The target is a lipocalin-like domain-containing protein from Flavobacteriaceae.

Target sequence: MKHILFLACILISVSAYSQTEKELIGKWHLIGFTTPEGNKKSIQEEFGTTEVYQIFYKDHVFVSTIGDEEYSGTWELKDNNKELEIETDDGPLRFHVVYADKKKRTISNGMLGTLEYVRAANE

Starting nanobody, numbered sequentially rather than by an antibody scheme: QVQLVESGGGLVQSGDSLRLSCTASGRGLGIMIMGWYRQAPGKRRELVADITSEGKTLYADSVKGRFTISRDNTKDTVYLQMNSLKPEDTAVYYCNAQLIVVAAFYWGKGTQVTVSS

Co-folded model of the target and the binder:
């Protein structure tokens, strides 16, 4: 019976990616931003620098930087590590984890679009 | 750093219109969510409207159909056109900018809108 083979290919593409805390901890360099409409933004043009980072600490402290400017909050992984929540004094920010491994991560937000990061060296 | 400079508040009568303006300067303006919040005496600050750099909007239910947010990226300015004003719209209106890429929020000083009956 050769007609039972075609069902297996559909199930592979969806479950590959969630973010572990161990992988998330560290410093990440923003290298890409794409709007929901598919328009890629230049990091240099938007920020006046390419030095834009997210930093995740073991104690759940979150720090982000644009050059010398620094912002802080706390982080938590939710929904079986498929959602990143960053709590700030002005409220929570929520991102869906699109892709994650030891070297690269991609997150999205419905109004903002897609953000791509690569792991950076600690300074 | 992002700075927000706003204008356009005032005293008007029920049924009148007002237009608020807010001009932004600084970094990240092309990926910034801008908008308006309001706070009436004794109440929490609440969202009125948000707009992305690409023009997507979100409105509070209480203002849908009466208020229109718009954005001119060549001037880095966001506008709130407020039509059919009600006494319930009386509040301090704050311009807000969100650079959520770095979890940063910026606020204007606020402008008073007073709607008399």
């Amino acid at each position: 019976m050769k007609h039972i083979l075609f069902l297996a290919c559909i199930l592979i593409s969806v479950s590959a990616y969630s973010q572990t805390e161990k992988e998330l901890i560290g410093k990440w360099h923003l290298i890409g931003f794409t709007t929901p409409e598919g328009n890629k933004k230049s990091i240099q043009e938007e920020f006046g620098t390419t030095e834009v980072y997210q930093i995740f600490y073991k104690d759940h402290v979150f720090v982000s930087t644009i050059g010398d400017e620094e912002y802080s909050g706390t982080w938590e992984l939710k929904d079986n590590n498929k959602e990143l929540e960053i709590e700030t004094d002005d409220g929570p920010l929520r991102f869906h984890v699109v892709y994650a491994d030891k070297k690269k991560r991609t997150i999205s937000n419905g109004m903002l679009g897609t953000l791509e990061y690569v792991r950076a060296a600690n300074e | 750093q992002v700075q927000l400079v706003e204008s356009g508040g005032g005293l008007v009568q029920s049924g009148d219109s007002l237009r608020l303006s807010c001009t932004a300067s600084g970094r990240g303006l092309g990926i910034m969510i801008m908008g308006w919040y309001r706070q009436a005496p004794g109440k929490r600050r609440e969202l009125v409207a948000d707009i992305t750099s690409e023009g997507k909007t979100l409105y509070a239910d209480s203002v849908k159909g009466r208020f229109t947010i718009s954005r001119d990226n060549t001037k880095d300015t966001v506008y709130l056109q407020m039509n059919s004003l009600k006494p319930e719209d009386t509040a301090v209106y704050y311009c807000n900018a969100q650079l959520i890429v770095v979890a940063a929020f910026y606020w204007g000083k606020g402008t008073q809108v007073t709607v008399s009956s």

All structures and binding outcomes described here were computed, and none was measured.

## Trial 1

The starting nanobody served as the parent sequence for L99->P + F105->Y, both in CDR3. L99 had rested on target F47, and F105 on target T88, D90 and L93. The pair weakened the predicted interaction and was discarded. The variant could not be placed on the target with confidence. Proline may have distorted the loop, but the two effects could not be separated.

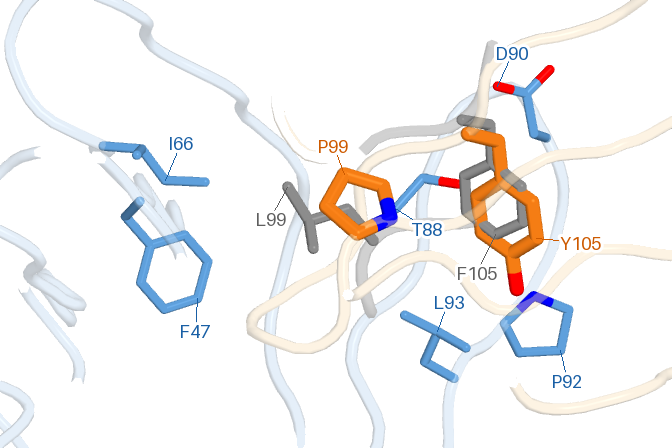
L99->P + F105->Y near target F47, D90 and L93, with old side chains gray, new ones orange and target residues blue. Throughout, dashed lines are the polar contacts of just the one model drawn; the text counts only contacts that most of the models share.

## Trial 2

T52->N + K56->R altered CDR2, where T52 had leaned on target M111 and K56 had only grazed target E37 and M111. The binder's predicted hold was stronger, and this variant became the parent sequence. Both new residues lay against target M111, N52 also hydrogen-bonding to its backbone, while R56 formed a salt bridge with target E37. Either polar contact could have supplied the gain.

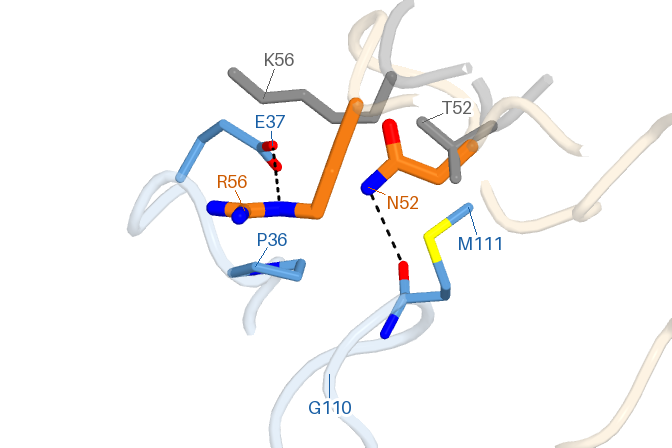
T52->N + K56->R beside target E37 and M111.

## Trial 3

G30->N + L99->M replaced a CDR1 glycine whose backbone had hydrogen-bonded to target K41 and E46, and the CDR3 leucine on target F47. The variant was predicted to perform on par with the parent sequence, which was retained. N30 touched target E46 without those bonds, and M99 still met target F47. Methionine probably offered much the same nonpolar surface as leucine.

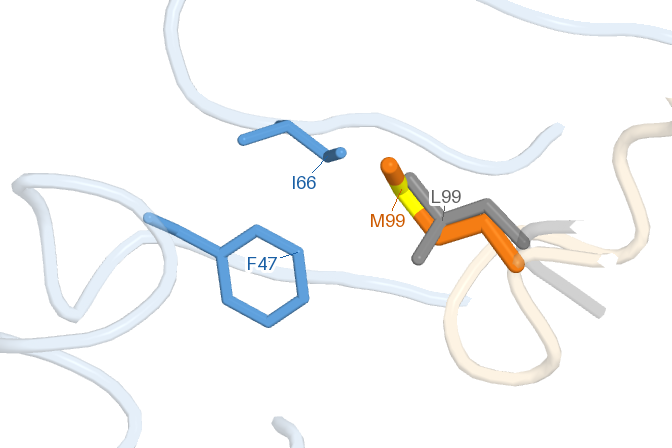
L99->M near target F47 and I66.

## Trial 4

In L29->N + N52->H, the CDR1 leucine had scarcely reached target E46, whereas N52 had touched target M111 and bonded to its backbone. Predicted affinity sank far below that of the parent sequence, and both mutations were dropped. No reliable binding geometry emerged. Histidine may have fitted the asparagine's site poorly, though removing L29 could also have unsettled CDR1.

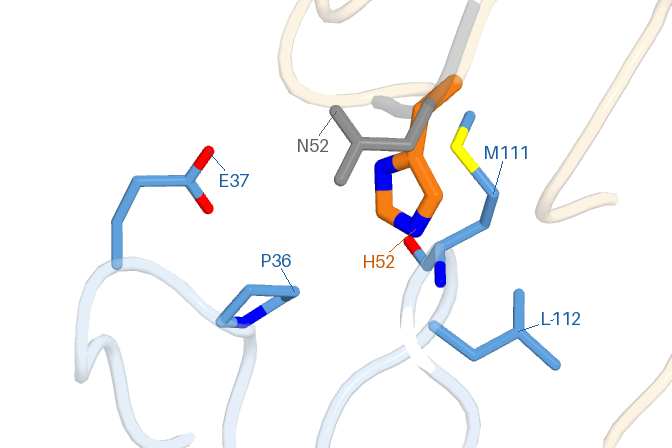
N52->H among target E37, M111 and L112.

## Trial 5

G28->T + I31->L changed CDR1. G28 had shared a backbone hydrogen bond with target E46, and I31 had nestled among target F33, K41, E46 and F47. Modelled binding paralleled that of the parent sequence, which stayed in place. T28 merely brushed target E46, while L31 kept all of isoleucine's partners except the lysine. This largely aromatic patch apparently accepted either aliphatic isomer.

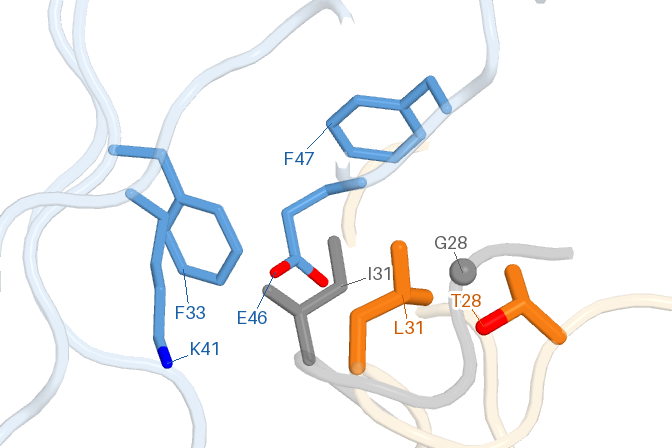
G28->T + I31->L beside target F33, K41, E46 and F47.

## Trial 6

R56->K restored the original lysine where arginine had paired with target E37 and touched target M111. It left the predicted interaction essentially unchanged, and R56 was kept. K56 lost the salt bridge but stayed against target M111 and hydrogen-bonded to the backbone of target G110. Because this variant differed from the start only by T52->N, the asparagine probably accounted for most of the gain in trial 2.

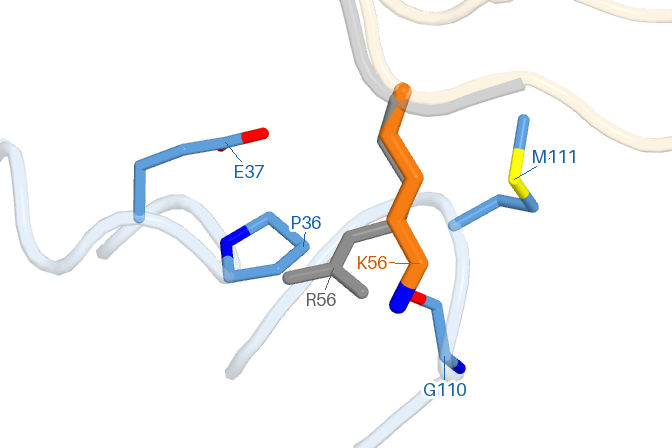
R56->K near target E37, G110 and M111.

## Trial 7

R27->Q + A103->P spanned CDR1 and CDR3. R27 had formed a salt bridge with target E69, lain against target F47 and bonded to its backbone. A103 had only skimmed target F62, S64, I86, T88 and L93. The binder's modelled hold was weaker, and the pair was set aside. Q27 made no lasting contact, while P103 reached target F62 and I86. Losing the charge pair was a plausible cause, as was proline's constraint on the loop.

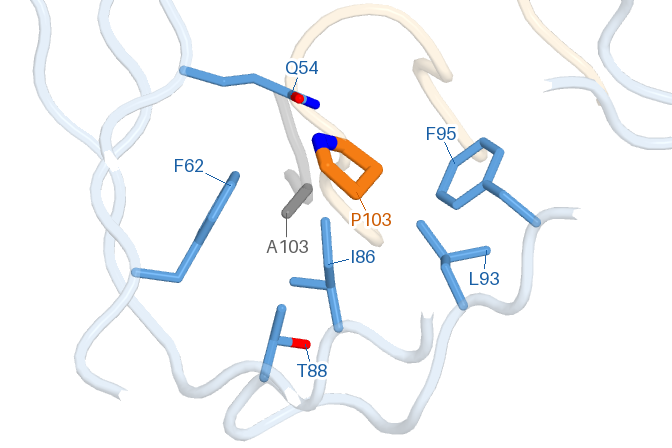
A103->P facing target F62, I86 and L93.

## Trial 8

L99->F put an aromatic ring where the CDR3 leucine had met target F47. The variant performed about as well as the parent sequence in the prediction and was not adopted. F99 touched both F47 and I66 of the target. As with methionine, the position seemed to tolerate another hydrophobic side chain without rewarding it.

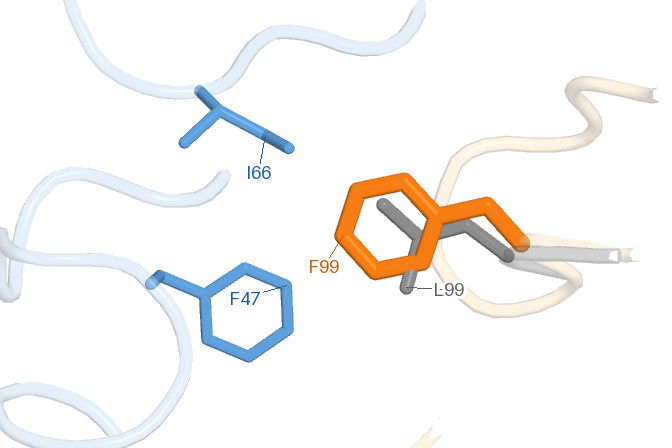
L99->F alongside target F47 and I66.

## Trial 9

R56->S shortened and neutralized the CDR2 residue that had bridged to target E37 and leaned on target M111. Expected affinity stayed level with that of the parent sequence, so arginine remained. S56 hydrogen-bonded to target E37 and no longer reached the methionine. Together with the lysine result, this suggested that the salt bridge was dispensable when another polar contact replaced it.

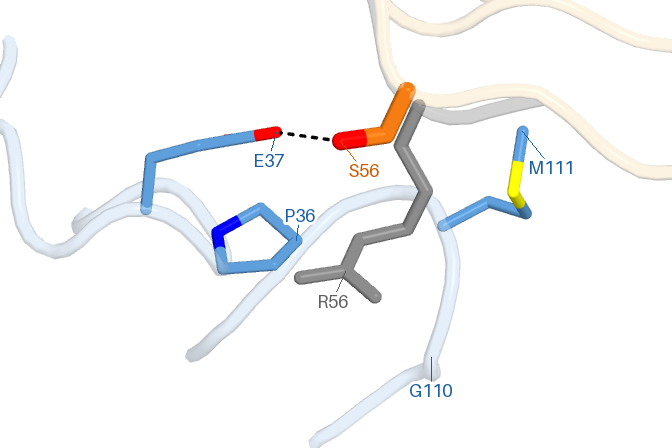
R56->S near target E37 and M111.

## Trial 10

F105->V removed the CDR3 ring that had covered target T88, D90 and L93. The variant underperformed the parent sequence in predicted binding and was discarded. V105 retained contact only with target D90. Valine was nonpolar but probably too short to span this surface and shield target L93 from water.

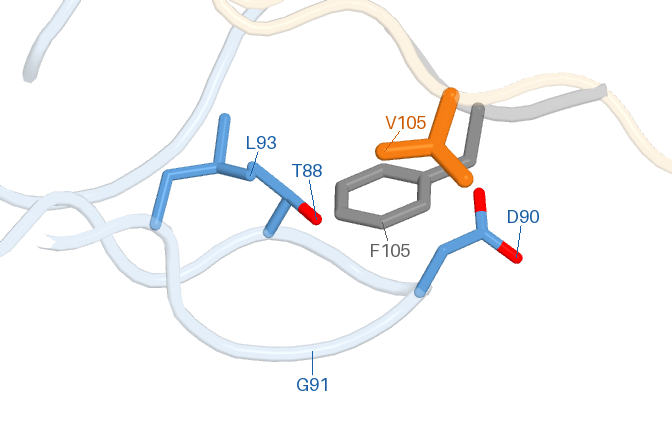
F105->V beside target T88, D90 and L93.

## Trial 11

L29->F enlarged a CDR1 residue that had made only glancing contact with target E46. The predicted interaction was much as before, and leucine was kept. F29 found no persistent partner on the target. The side chain apparently lay outside the interface, where extra hydrophobic area had nothing to bind.

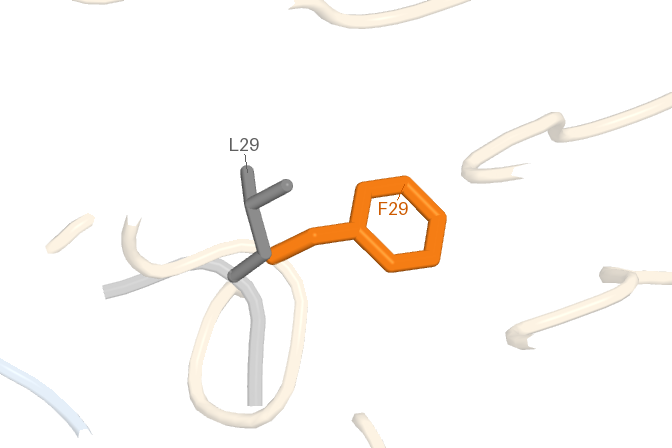
L29->F, with no target residue near enough to be drawn.

## Trial 12

G28->Y added a large side chain to CDR1, where glycine had offered only a backbone hydrogen bond to target E46. The binder's predicted hold was far stronger, and the variant became the parent sequence. Y28 lay against target F47, I66 and E69 and hydrogen-bonded to the glutamate. Its ring and hydroxyl probably suited this hydrophobic patch with an acidic edge, which threonine had not reached. Elsewhere, R56 gained contact with target P36 and L58 with target M111, while L99 left target F47 and Y106 lost its hydrogen bond to target Y71.

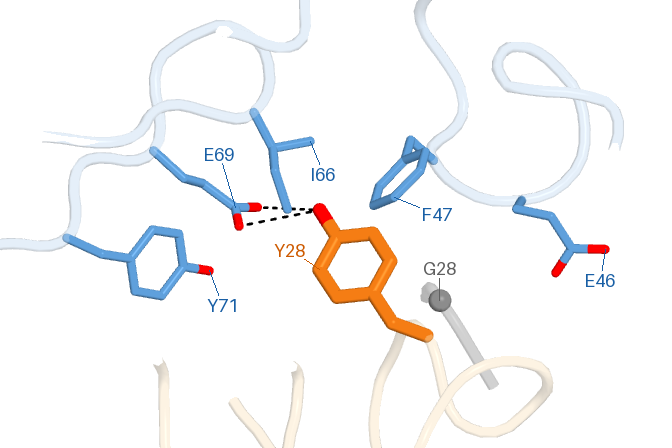
G28->Y among target F47, I66 and E69.

## Trial 13

L58->I changed the branching of a CDR2 residue resting on target M111. In the model the variant performed on par with the parent sequence, which was retained. I58 met the same methionine, and framework W107 drew against target D90. The CDR2 contact seemed indifferent to the isomer's exact shape.

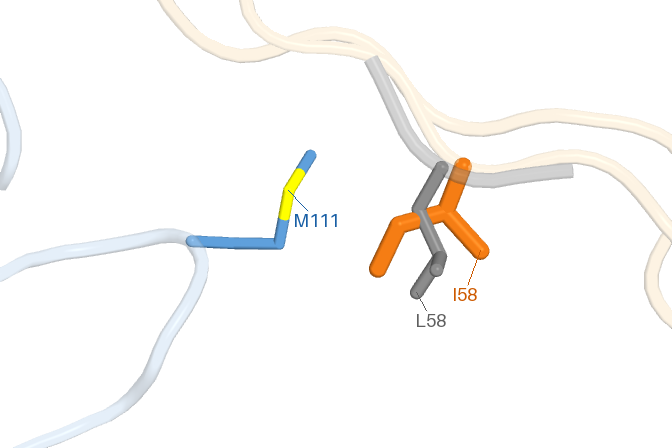
L58->I next to target M111.

## Trial 14

E54->Y + F105->T altered CDR2 and CDR3. E54 had hydrogen-bonded to target T35 and N39 while lying against the like-charged target E37, and F105 had covered target D90 and L93. Predicted affinity fell far below that of the parent sequence, and neither mutation was kept. Y54 touched target T35, E37, N39 and K41 without hydrogen bonds. T105, like valine, reached only target D90. Both losses may have contributed, outweighing any relief of charge repulsion.

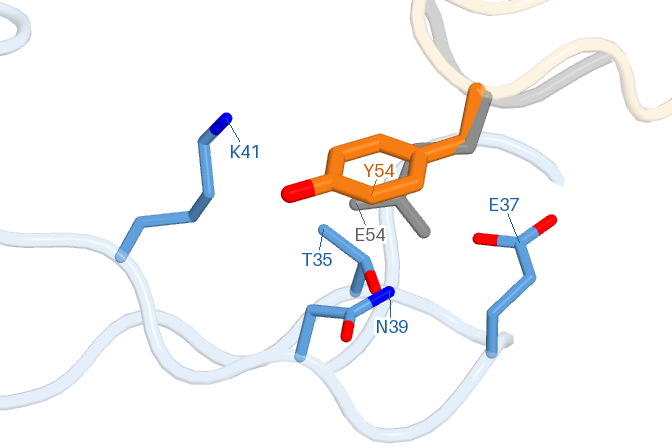
E54->Y beside target T35, E37, N39 and K41.

## Trial 15

N52->Y + A103->L enlarged residues in CDR2 and CDR3. N52 had by now hydrogen-bonded to target E37 as well as the backbone of target M111, and A103 had lightly touched target F62, I86, T88 and L93. Computed binding fell well short of the parent sequence's, and the pair was dropped. The model found no dependable arrangement of the complex. Crowding at either site was possible, but no contacts were available to confirm it.

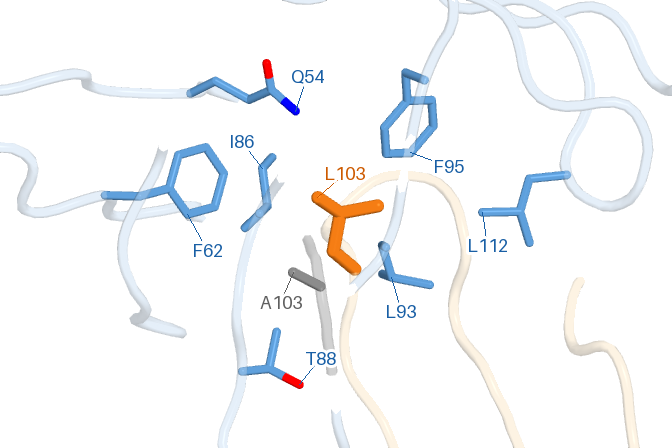
A103->L facing target F62, I86, L93 and F95.

## Trial 16

Y28->Q + F105->Y replaced the CDR1 ring on target F47, I66 and E69 and added a hydroxyl to the CDR3 ring on target D90 and L93. The pair greatly weakened the predicted interaction and was not carried forward. Q28 had no stable partner, whereas Y105 kept phenylalanine's contacts and hydrogen-bonded to the backbone of target P92. Losing Y28 was the likelier cause, given trial 12, although F105->Y was never tested alone.

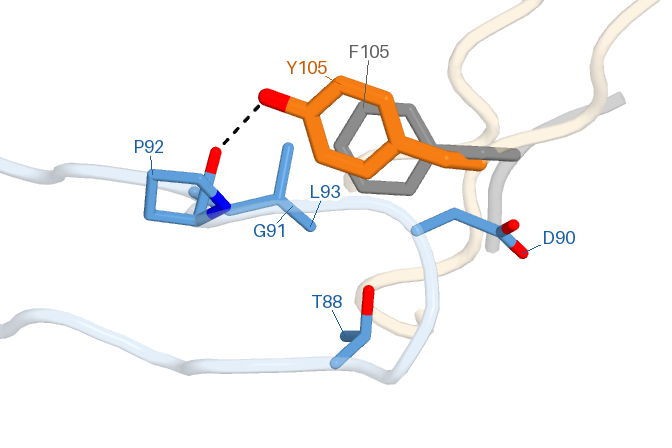
F105->Y near target D90, P92 and L93.

## Trial 17

I31->D + I33->V changed CDR1, where I31 had sat among target F33, E46 and F47, and I33 against target M111 and L112. The binder's expected hold was weaker, so the parent sequence stood. D31 gained a salt bridge to target K41 but placed a negative charge beside target E46 and the phenylalanines. V33 and V101 both lost target L112, and W107 lost its hydrogen bond to target D90. A poorly accommodated charge and thinner hydrophobic contact may both have mattered.

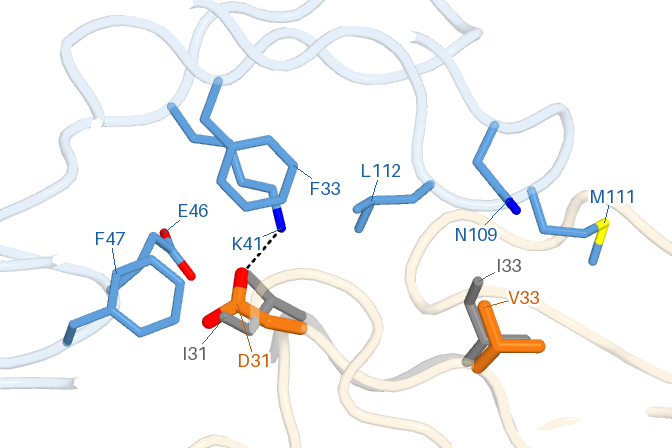
I31->D + I33->V among target F33, K41, E46, F47, M111 and L112.

## Trial 18

N52->L exchanged the CDR2 amide bonded to target E37 and the backbone of target M111 for a nonpolar group of similar size. The variant was predicted to perform far worse than the parent sequence and was discarded. L52 still touched target M111 but could form neither hydrogen bond. Nearby, I33 lost target L112 and E54 lost target T35. With histidine and tyrosine also appearing only in much poorer variants, the site seemed to need a compact hydrogen-bonding group.

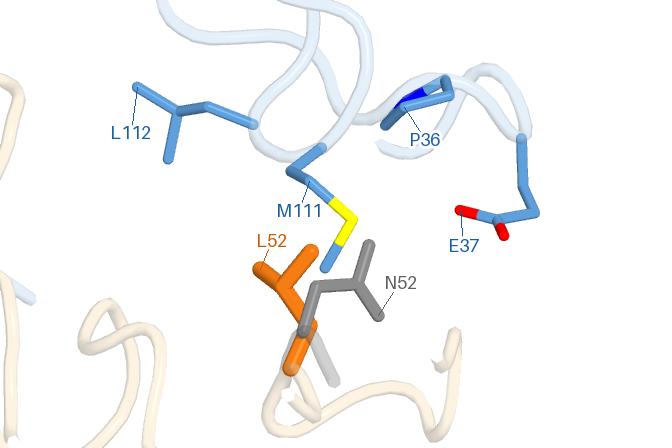
N52->L beside target E37, M111 and L112.

## The final design and the target's preferences

The best design came from trial 12 and carried G28->Y + T52->N + K56->R. It was predicted to bind far better than the starting nanobody, with a confidently modelled interface.

Final sequence: QVQLVESGGGLVQSGDSLRLSCTASGRYLGIMIMGWYRQAPGKRRELVADINSEGRTLYADSVKGRFTISRDNTKDTVYLQMNSLKPEDTAVYYCNAQLIVVAAFYWGKGTQVTVSS

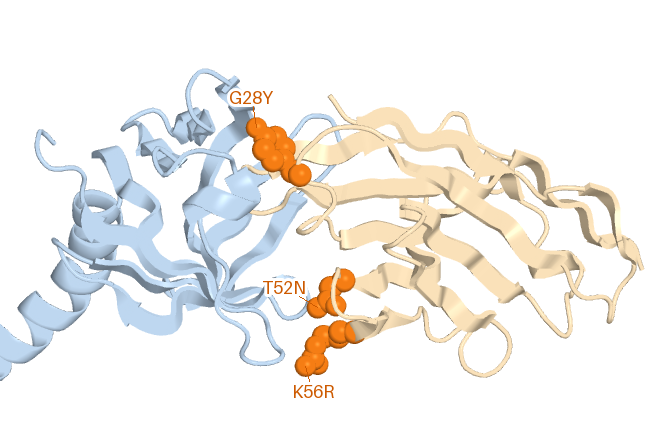
The final complex, with the target pale blue, the binder pale orange and side chains that differ from the start as orange spheres.

The predictions most clearly favored three binder residues: tyrosine at 28, covering target F47 and I66 and bonding to target E69; asparagine at 52, bonding to target E37 and the backbone of target M111; and a large ring at 105, reaching target L93. Paired mutations gave less certain support to R27 opposite target E69, E54 bonding to target T35 and N39, and aliphatic residues at 31 and 33.

Binder I100, V101, V102 and A104 formed a nonpolar stretch against target F47, I66, Y71, L93, F95, L112 and L115, and W107 bonded to target D90, but none of these was varied. Positions 29, 56, 58 and 99 each tolerated a single substitution with little predicted change.

The predictions argued against a nonpolar or bulky residue at 52, a short one at 105 and loss of the ring at 28. More tentatively, they disfavored an acid at 31 and proline at 99 or 103. Added contacts did not always help, and the predicted gains came where a side chain joined close fit with a well-placed hydrogen bond.